Mutating a nanobody against a bacterial lipocalin-like protein

The target is a bacterial protein containing a lipocalin-like domain. The binding site lies mainly across neighbouring beta strands, with a helical stretch and loops alongside.

Target sequence: MKKWFLVCLIFVTPLALADGHGDLGLEKRQPDAPMNVTSVVLGEDVTSVSAEGDMEGYGKVYVTYHLSYNAARTGGTVDGQGRGFTPDGYASGRFQGFWELVDGVVVMRNVVNITDNTMNLDVIKFNPLTRELVVQAYILK

Starting nanobody: QVQLQESGGGLVQAGGSLRLSCAASGSNISRNIMGWYRQAPGKQREFVAISVLKVTAYAGSVKGRFTISRDNAKNTVYLQMNSLEPEDTAVYYCNVFSPARDYWGQGTQVTVSA

Backbone model:
């Protein structure tokens, strides 16, 4: 005797996802800038990550991120400086922000005050396993 | 759990002013990127204003007319909207933007009549 297979019609209702669609809604200052990590210096309270690369409009850029840990160890603060060099001169930026570890990637969001009186919001993604670091610069002013 | 509650929307004539408020709970706004966004019917949400640390930035269409501010003691973010125009008509949303996820309020309707 053949067994009857009960075919259950499952109505899959789409889950209503909380959609933070749309990043910050800011315009990019430039294309994403991949950077070469040149050092990771471990301290008891601070880890410093230095990188270099080309950033459109800033030339050859050198940057150091100082990552401090919060007490909850869910992330922390960032501060640091960057400097870009072109044949015609240079630009300097100071920044402050926050970082969090997201799926093994260090994600930073830093407000950068640049000596030409512009400001960026930089979103940095640093993968410590691959040493990949990418800067996404958005226009604040 | 972060919760955001907007208030202060309503109907106003062109040239008028409104002040929106966004009360936050479950998150300390002093350490967060806070923003205002708006959505007109049938359109995508668009950026209006952002506040991070001591820095503010605005969409070009509202610059000089709108001001974002904070009251950290009340854990509240404000949007002062002056010289309102009919194209400012939208639902206005408060946002906490964090590296892991974004949190949104339910929105408050602003309607600017000609």
């Amino acid at each position: 005797m053949k067994k009857w297979f009960l075919v259950c019609l499952i109505f899959v209702t789409p889950l209503a996802l909380a959609d933070g669609h749309g990043d910050l809604g800011l315009e990019k200052r430039q294309p994403d800038a991949p950077m070469n990590v040149t050092s990771v210096v471990l301290g008891e309270d601070v880890t410093s990550v230095s990188a270099e690369g080309d950033m459109e409009g800033y030339g050859k850029v050198y940057v150091t991120y100082h990552l401090s840990y919060n007490a909850a160890r869910t992330g922390g603060t960032v501060d640091g400086q960057g400097r870009g060099f072109t044949p015609d001169g240079y630009a300097s930026g100071r920044f402050q922000g926050f970082w969090e570890l997201v799926d093994g990637v260090v994600v930073m969001r830093n407000v950068v005050n640049i000596t030409d009186n512009t400001m960026n919001l930089d979103v940095i993604k640093f993968n410590p396993l691959t040493r990949e670091l990418v800067v996404q610069a958005y226009i604040l002013k | 759990q972060v919760q955001l509650q907007e208030s202060g929307g309503g109907l106003v004539q062109a040239g008028g002013s409104l002040r929106l408020s966004c009360a936050a709970s479950g998150s300390n706004i002093s350490r967060n990127i806070m923003g205002w966004y708006r959505q007109a019917p049938g359109k995508q949400r668009e950026f209006v204003a952002i506040s991070v640390l001591k820095v503010t930035a605005y969409a070009g269409s509202v610059k000089g007319r709108f001001t974002i501010s904070r009251d950290n003691a009340k854990n509240t973010v404000y949007l002062q909207m002056n010289s309102l125009e009919p194209e400012d008509t939208a639902v206005y949303y408060c946002n906490v933007f964090s590296p892991a996820r974004d949190y949104w309020g339910q929105g408050t309707q602003v309607t600017v009549s000609a």

Positions are numbered sequentially along each chain, not by an antibody scheme. All structures and binding changes here come from a prediction model, not from the lab. Each variant is made from the best design so far, the incumbent, and compared with it.

1. The variant with V52I in CDR2 and S98A in CDR3 is set against the incumbent, and its predicted binding is inferior. Originally, Val52 rests on target Val111 and the backbone of Ser98 hydrogen-bonds to target Arg109. The model cannot place the variant reliably. Isoleucine may crowd Val111, but the two mutations cannot be separated.

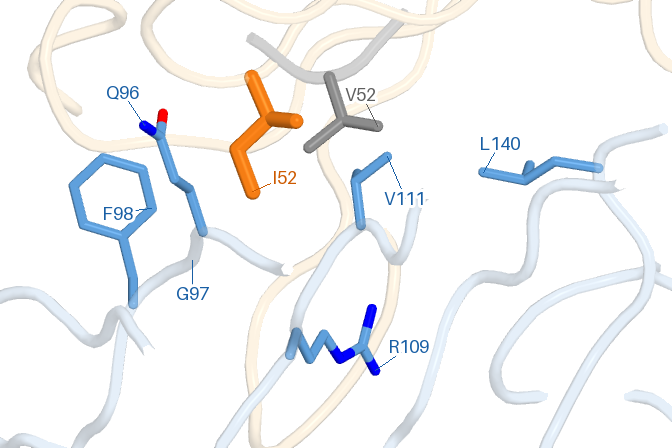
V52I near target Phe98, Arg109 and Val111, with the old side chain gray, the new one orange and target residues blue. The close-ups each come from a single predicted structure, whose polar contacts are dashed; the text counts only contacts that most of the models share.

2. With I33L in CDR1 and L53Y in CDR2, predicted binding falls. Ile33 lies against target Arg109, and Leu53 against target Gln96 and Phe98. No dependable complex emerges, so a poor fit for the differently branched leucine or the bulkier tyrosine is only a guess.

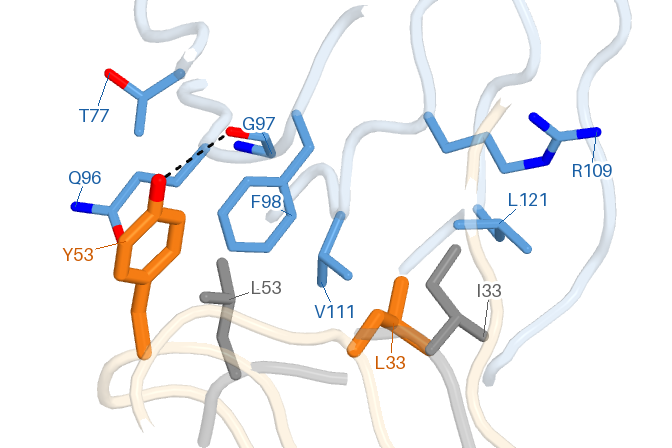
L53Y and I33L with target Thr77, Gln96, Phe98 and Arg109.

3. In this model, V52Y and A57Y in CDR2, with F97W and A100N in CDR3, appear to leave the binder worse at binding. The original residues meet target Val111, Leu140, Leu24 and Arg109, while Ala100 grazes target Glu100 and Val102. The variant's placement is uncertain. Every side chain grows, so crowding is plausible.

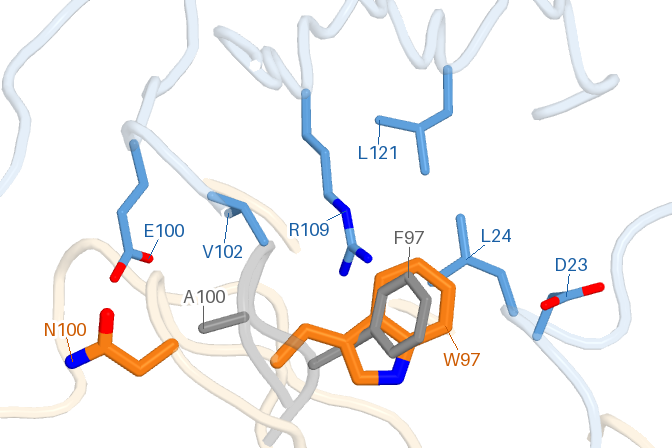
F97W and A100N, laid onto the earlier pose, with target Leu24, Glu100, Val102 and Arg109.

4. For R31G and I33E, both in CDR1, the prediction is weakened binding. Glycine removes the side chain lying on target Phe98, and glutamate replaces a hydrophobic contact with target Arg109. A salt bridge might seem possible, but the model finds no convincing arrangement.

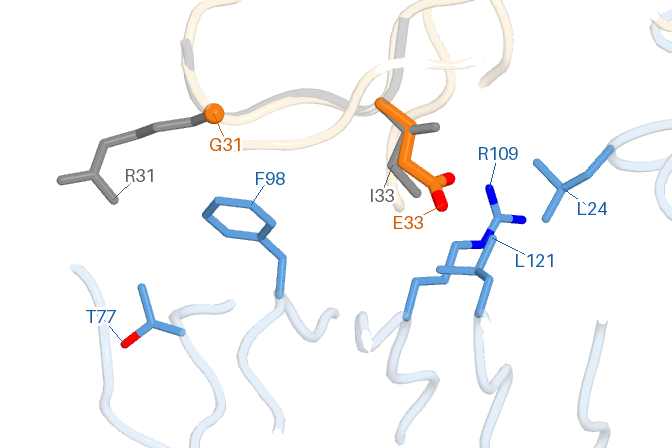
I33E and R31G, laid onto the earlier pose, with target Phe98, Arg109 and Leu121.

5. The CDR2 variant K54E is compared with the incumbent, and its predicted binding is indistinguishable. Lys54 has no consistent partner and glutamate only brushes target Gln96, which may explain why reversing the charge matters little. Elsewhere some packing is gained, while framework Tyr37 loses its hydrogen bond to target Leu24. The starting design stays.

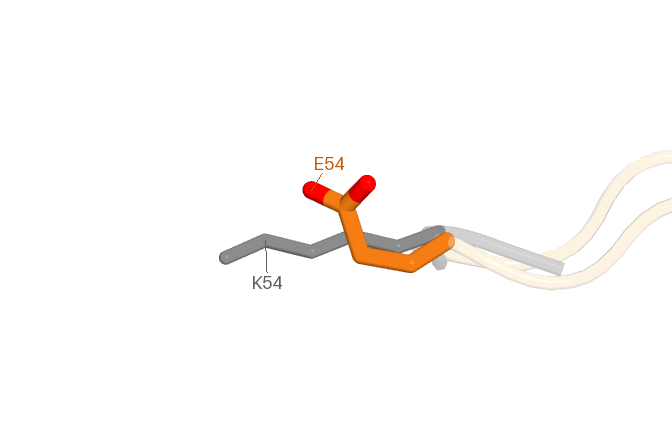
K54E, with the old binder laid onto the new pose and no target residue close enough to draw.

6. With V52A and A57L in CDR2, predicted binding rises sharply. The binder shifts position. Ala52 keeps the contact with target Val111, while Leu57 reaches target Val111, Asn113 and Met119, where alanine met Leu140. Binder Ile33 also gains Val111, though Tyr37 loses its hydrogen bond. A smaller residue may let the loop settle as leucine covers a largely hydrophobic patch, but neither is tested alone. This becomes the incumbent.

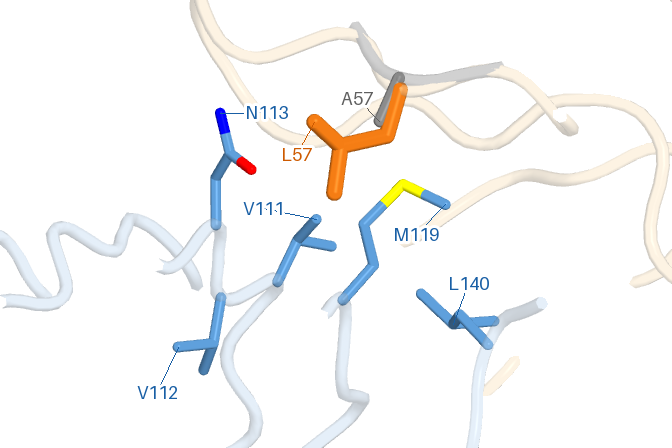
A57L, with the old binder laid onto the new pose, near target Val111, Asn113, Met119 and Leu140.

7. In this model, N32S in CDR1, K54E and V55M in CDR2, and D102S in CDR3 appear to leave the binder better at binding. Valine at 55 touches target Gln96 and Val111, whereas the longer, flexible methionine stretches across Arg94, Phe95, Gln96 and Asn113. Binder positions 54 and 55 keep their backbone hydrogen bonds to Gln96, and 32 and 102 remain marginal. Methionine is a plausible but unisolated cause. All four mutations are carried forward.

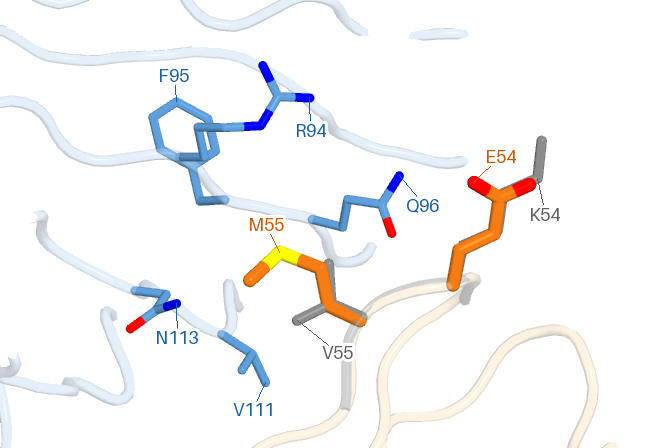
V55M and K54E with target Arg94, Phe95, Gln96, Val111 and Asn113.

8. For L53T and M55D in CDR2, with F97T and P99A in CDR3, the prediction is greatly weakened binding. The outgoing residues cover much of the site, including target Gln96, Phe98, Val107 and Leu121. No reliable complex is modelled. Smaller, mostly polar replacements probably surrender too much hydrophobic surface.

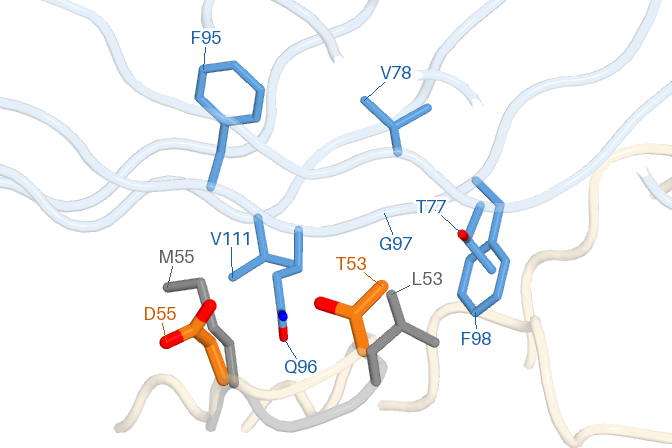
M55D and L53T, laid onto the earlier pose, with target Thr77, Phe95, Gln96 and Phe98.

9. The CDR2 variant T56I is set against the incumbent, and its predicted binding is about equal. Neither side chain makes lasting contact, so the added hydrophobicity seems to have no partner. Small contact changes elsewhere bring no net gain, and Thr56 stays.

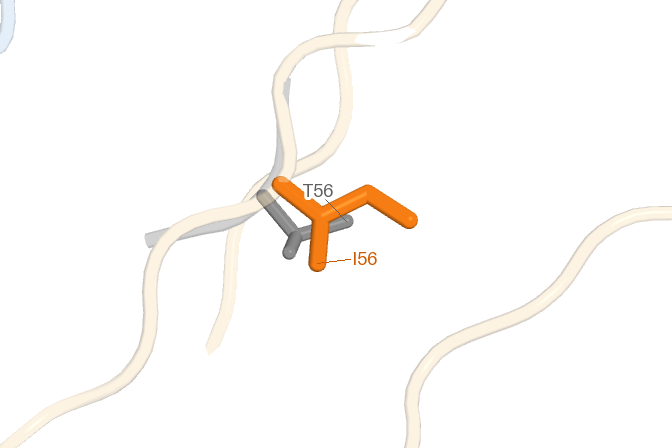
T56I, with no target residue close enough to draw.

10. With R31T and S32V in CDR1, and F97L and S98P in CDR3, predicted binding stays level. Position 31 loosens its contact with target Phe98, and 32 still only skims it. Leu97 keeps target Leu24 and Leu121 but loses Arg109. Pro98 retains the hydrogen bond to Arg109, which needs only the backbone. Gains and losses could be cancelling, and none of these mutations is kept here.

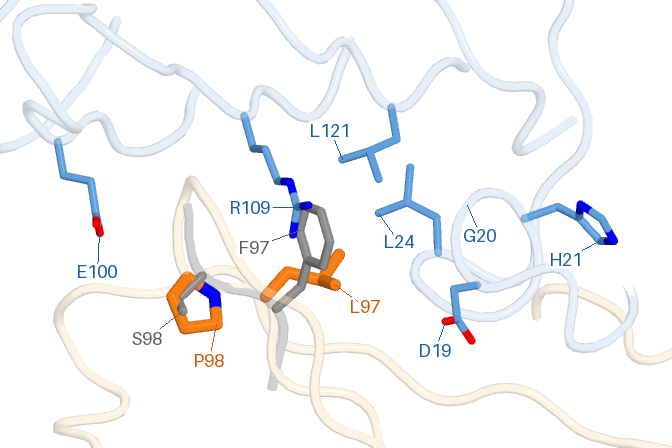
F97L and S98P with target Leu24, Glu100, Arg109 and Leu121.

11. In this model, S32L in CDR1 and E54K in CDR2 appear to leave the binder much worse at binding. Ser32 only skims target Phe98, and Glu54 bonds to target Gln96 through its backbone. The variant cannot be placed with confidence, which these contacts do not explain. Earlier incumbents carry Lys54, casting some suspicion on leucine's bulk.

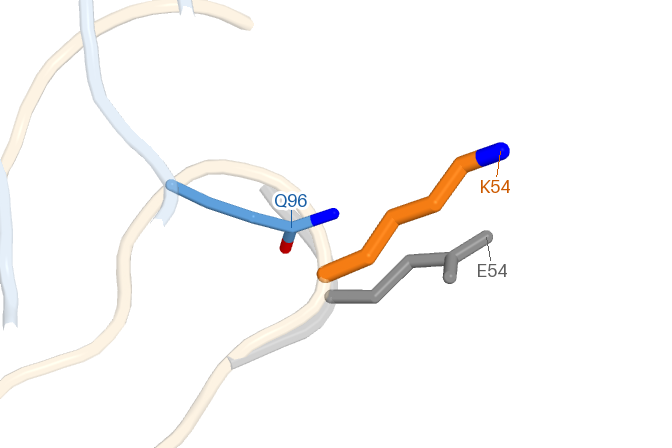
E54K, laid onto the earlier pose, with target Gln96.

12. For L53G, E54K and L57F in CDR2, with P99T in CDR3, the prediction is greatly weakened binding. The binder moves. Gly53 loses target Thr77 and hardly reaches Gln96 and Phe98, while Phe57 keeps only target Met119. Lys54 preserves the backbone bond. Thr99 gains a hydrogen bond to target Glu100 but loses Val107. The new polar contact apparently cannot offset the lost packing.

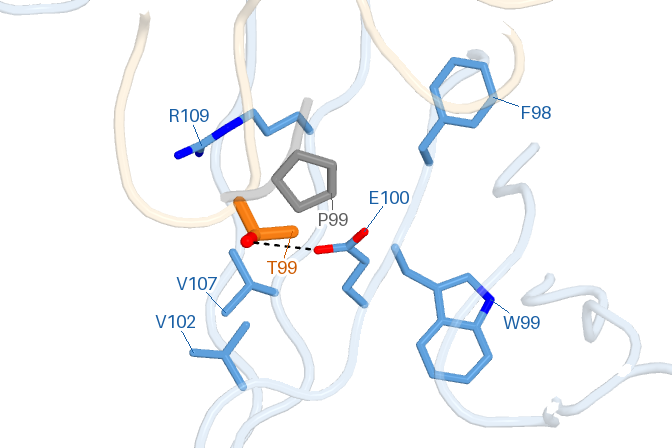
P99T with target Phe98, Glu100, Val107 and Arg109.

13. The variant with E54R in CDR2 and A100G in CDR3 is compared with the incumbent, and its predicted binding is indistinguishable. Arg54 keeps the backbone bond to target Gln96, and glycine, like alanine, only grazes target Arg109. Positive charge at 54 therefore seems tolerable. The incumbent stands.

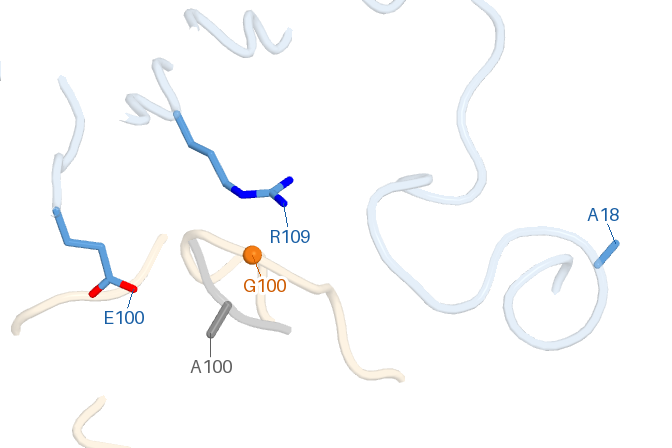
A100G with target Ala18, Glu100 and Arg109.

14. With L57H in CDR2 and A100F in CDR3, predicted binding falls steeply. Histidine keeps target Met119 but loses Val111 and Asn113. Phe100 reaches target Val102, Val107 and Lys125, where alanine made almost no contact. Either mutation could be responsible, though the loss at 57 resembles that seen with phenylalanine.

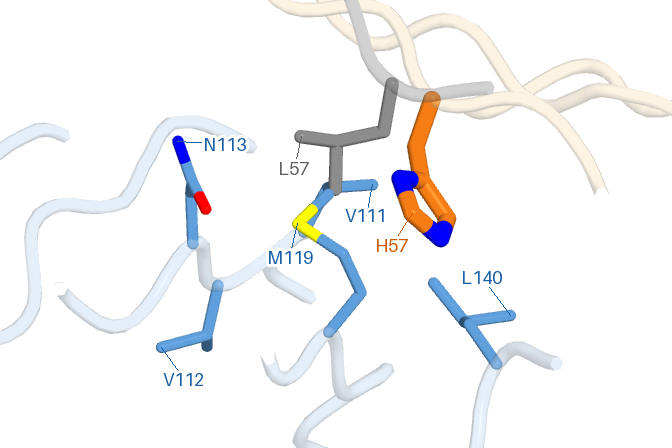
L57H with target Val111, Asn113, Met119 and Leu140.

15. In this model, F97L in CDR3 appears to leave the binder better at binding. Leucine keeps target Arg109 and Leu121 but gives up Leu24. Binder Met55 gains target Val111, and Pro99 gains target Phe98 as Arg31 leaves it. A smaller hydrophobic residue may let the loops seat better, a benefit perhaps masked by the accompanying mutations in variant 10. This becomes the incumbent.

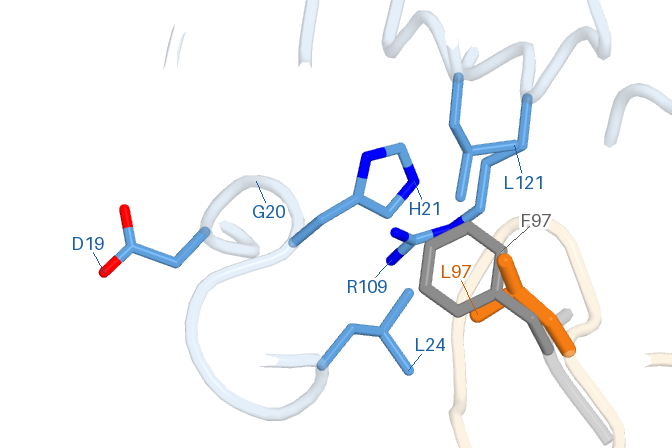
F97L with target Leu24, Arg109 and Leu121.

16. For L57Y in CDR2, the prediction is weakened binding. Tyrosine keeps only target Met119, losing Val111 and Asn113, and binder Met55 also loses Val111. This single mutation suggests that a flat ring fits the patch less well than branched leucine, consistent with the other ring-bearing variants at 57. Leu57 stays.

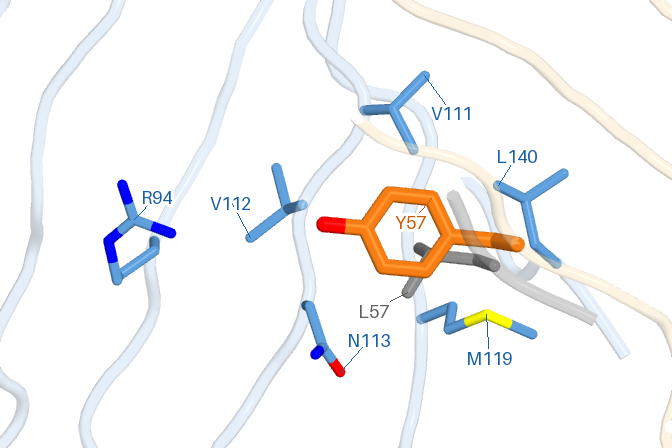
L57Y with target Val111, Asn113, Met119 and Leu140.

The overall best is variant 15, which carries N32S, V52A, K54E, V55M, A57L, F97L and D102S. Its interface is modelled with confidence, and it is predicted to bind far better than the starting nanobody.

Final nanobody: QVQLQESGGGLVQAGGSLRLSCAASGSNISRSIMGWYRQAPGKQREFVAISALEMTLYAGSVKGRFTISRDNAKNTVYLQMNSLEPEDTAVYYCNVLSPARSYWGQGTQVTVSA

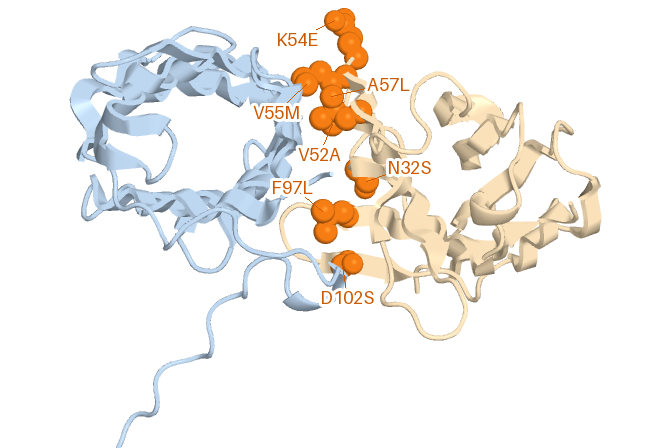
The final complex, with the target pale blue, the binder pale orange and side chains that differ from the start as orange spheres.

For this target, the predictions favor non-aromatic hydrophobic side chains spread across the strands. In CDR2, that means small Ala52 against target Val111, Leu53 over Thr77, Gln96 and Phe98, long Met55 along Arg94 to Gln96, and Leu57 on Val111, Asn113 and Met119. Binder Ile33 covers target Phe98, Arg109 and Val111. In CDR3, Leu97 meets target Arg109 and Leu121, and Pro99 spans Phe98 to Glu100 and Val107. The leucine preferences at 57 and 97 have the firmest support, since single mutations test them.

Backbone hydrogen bonds tie binder positions 54 and 55 to target Gln96, and 98 and 99 to target Arg109. The side chains at 54, 56 and 98 seem to offer some freedom. The predictions argue against rings at 57 and, on the weaker evidence of combined mutations, against bulk at 32 or 52 and small or polar replacements at 33, 53, 55, 97 and 99.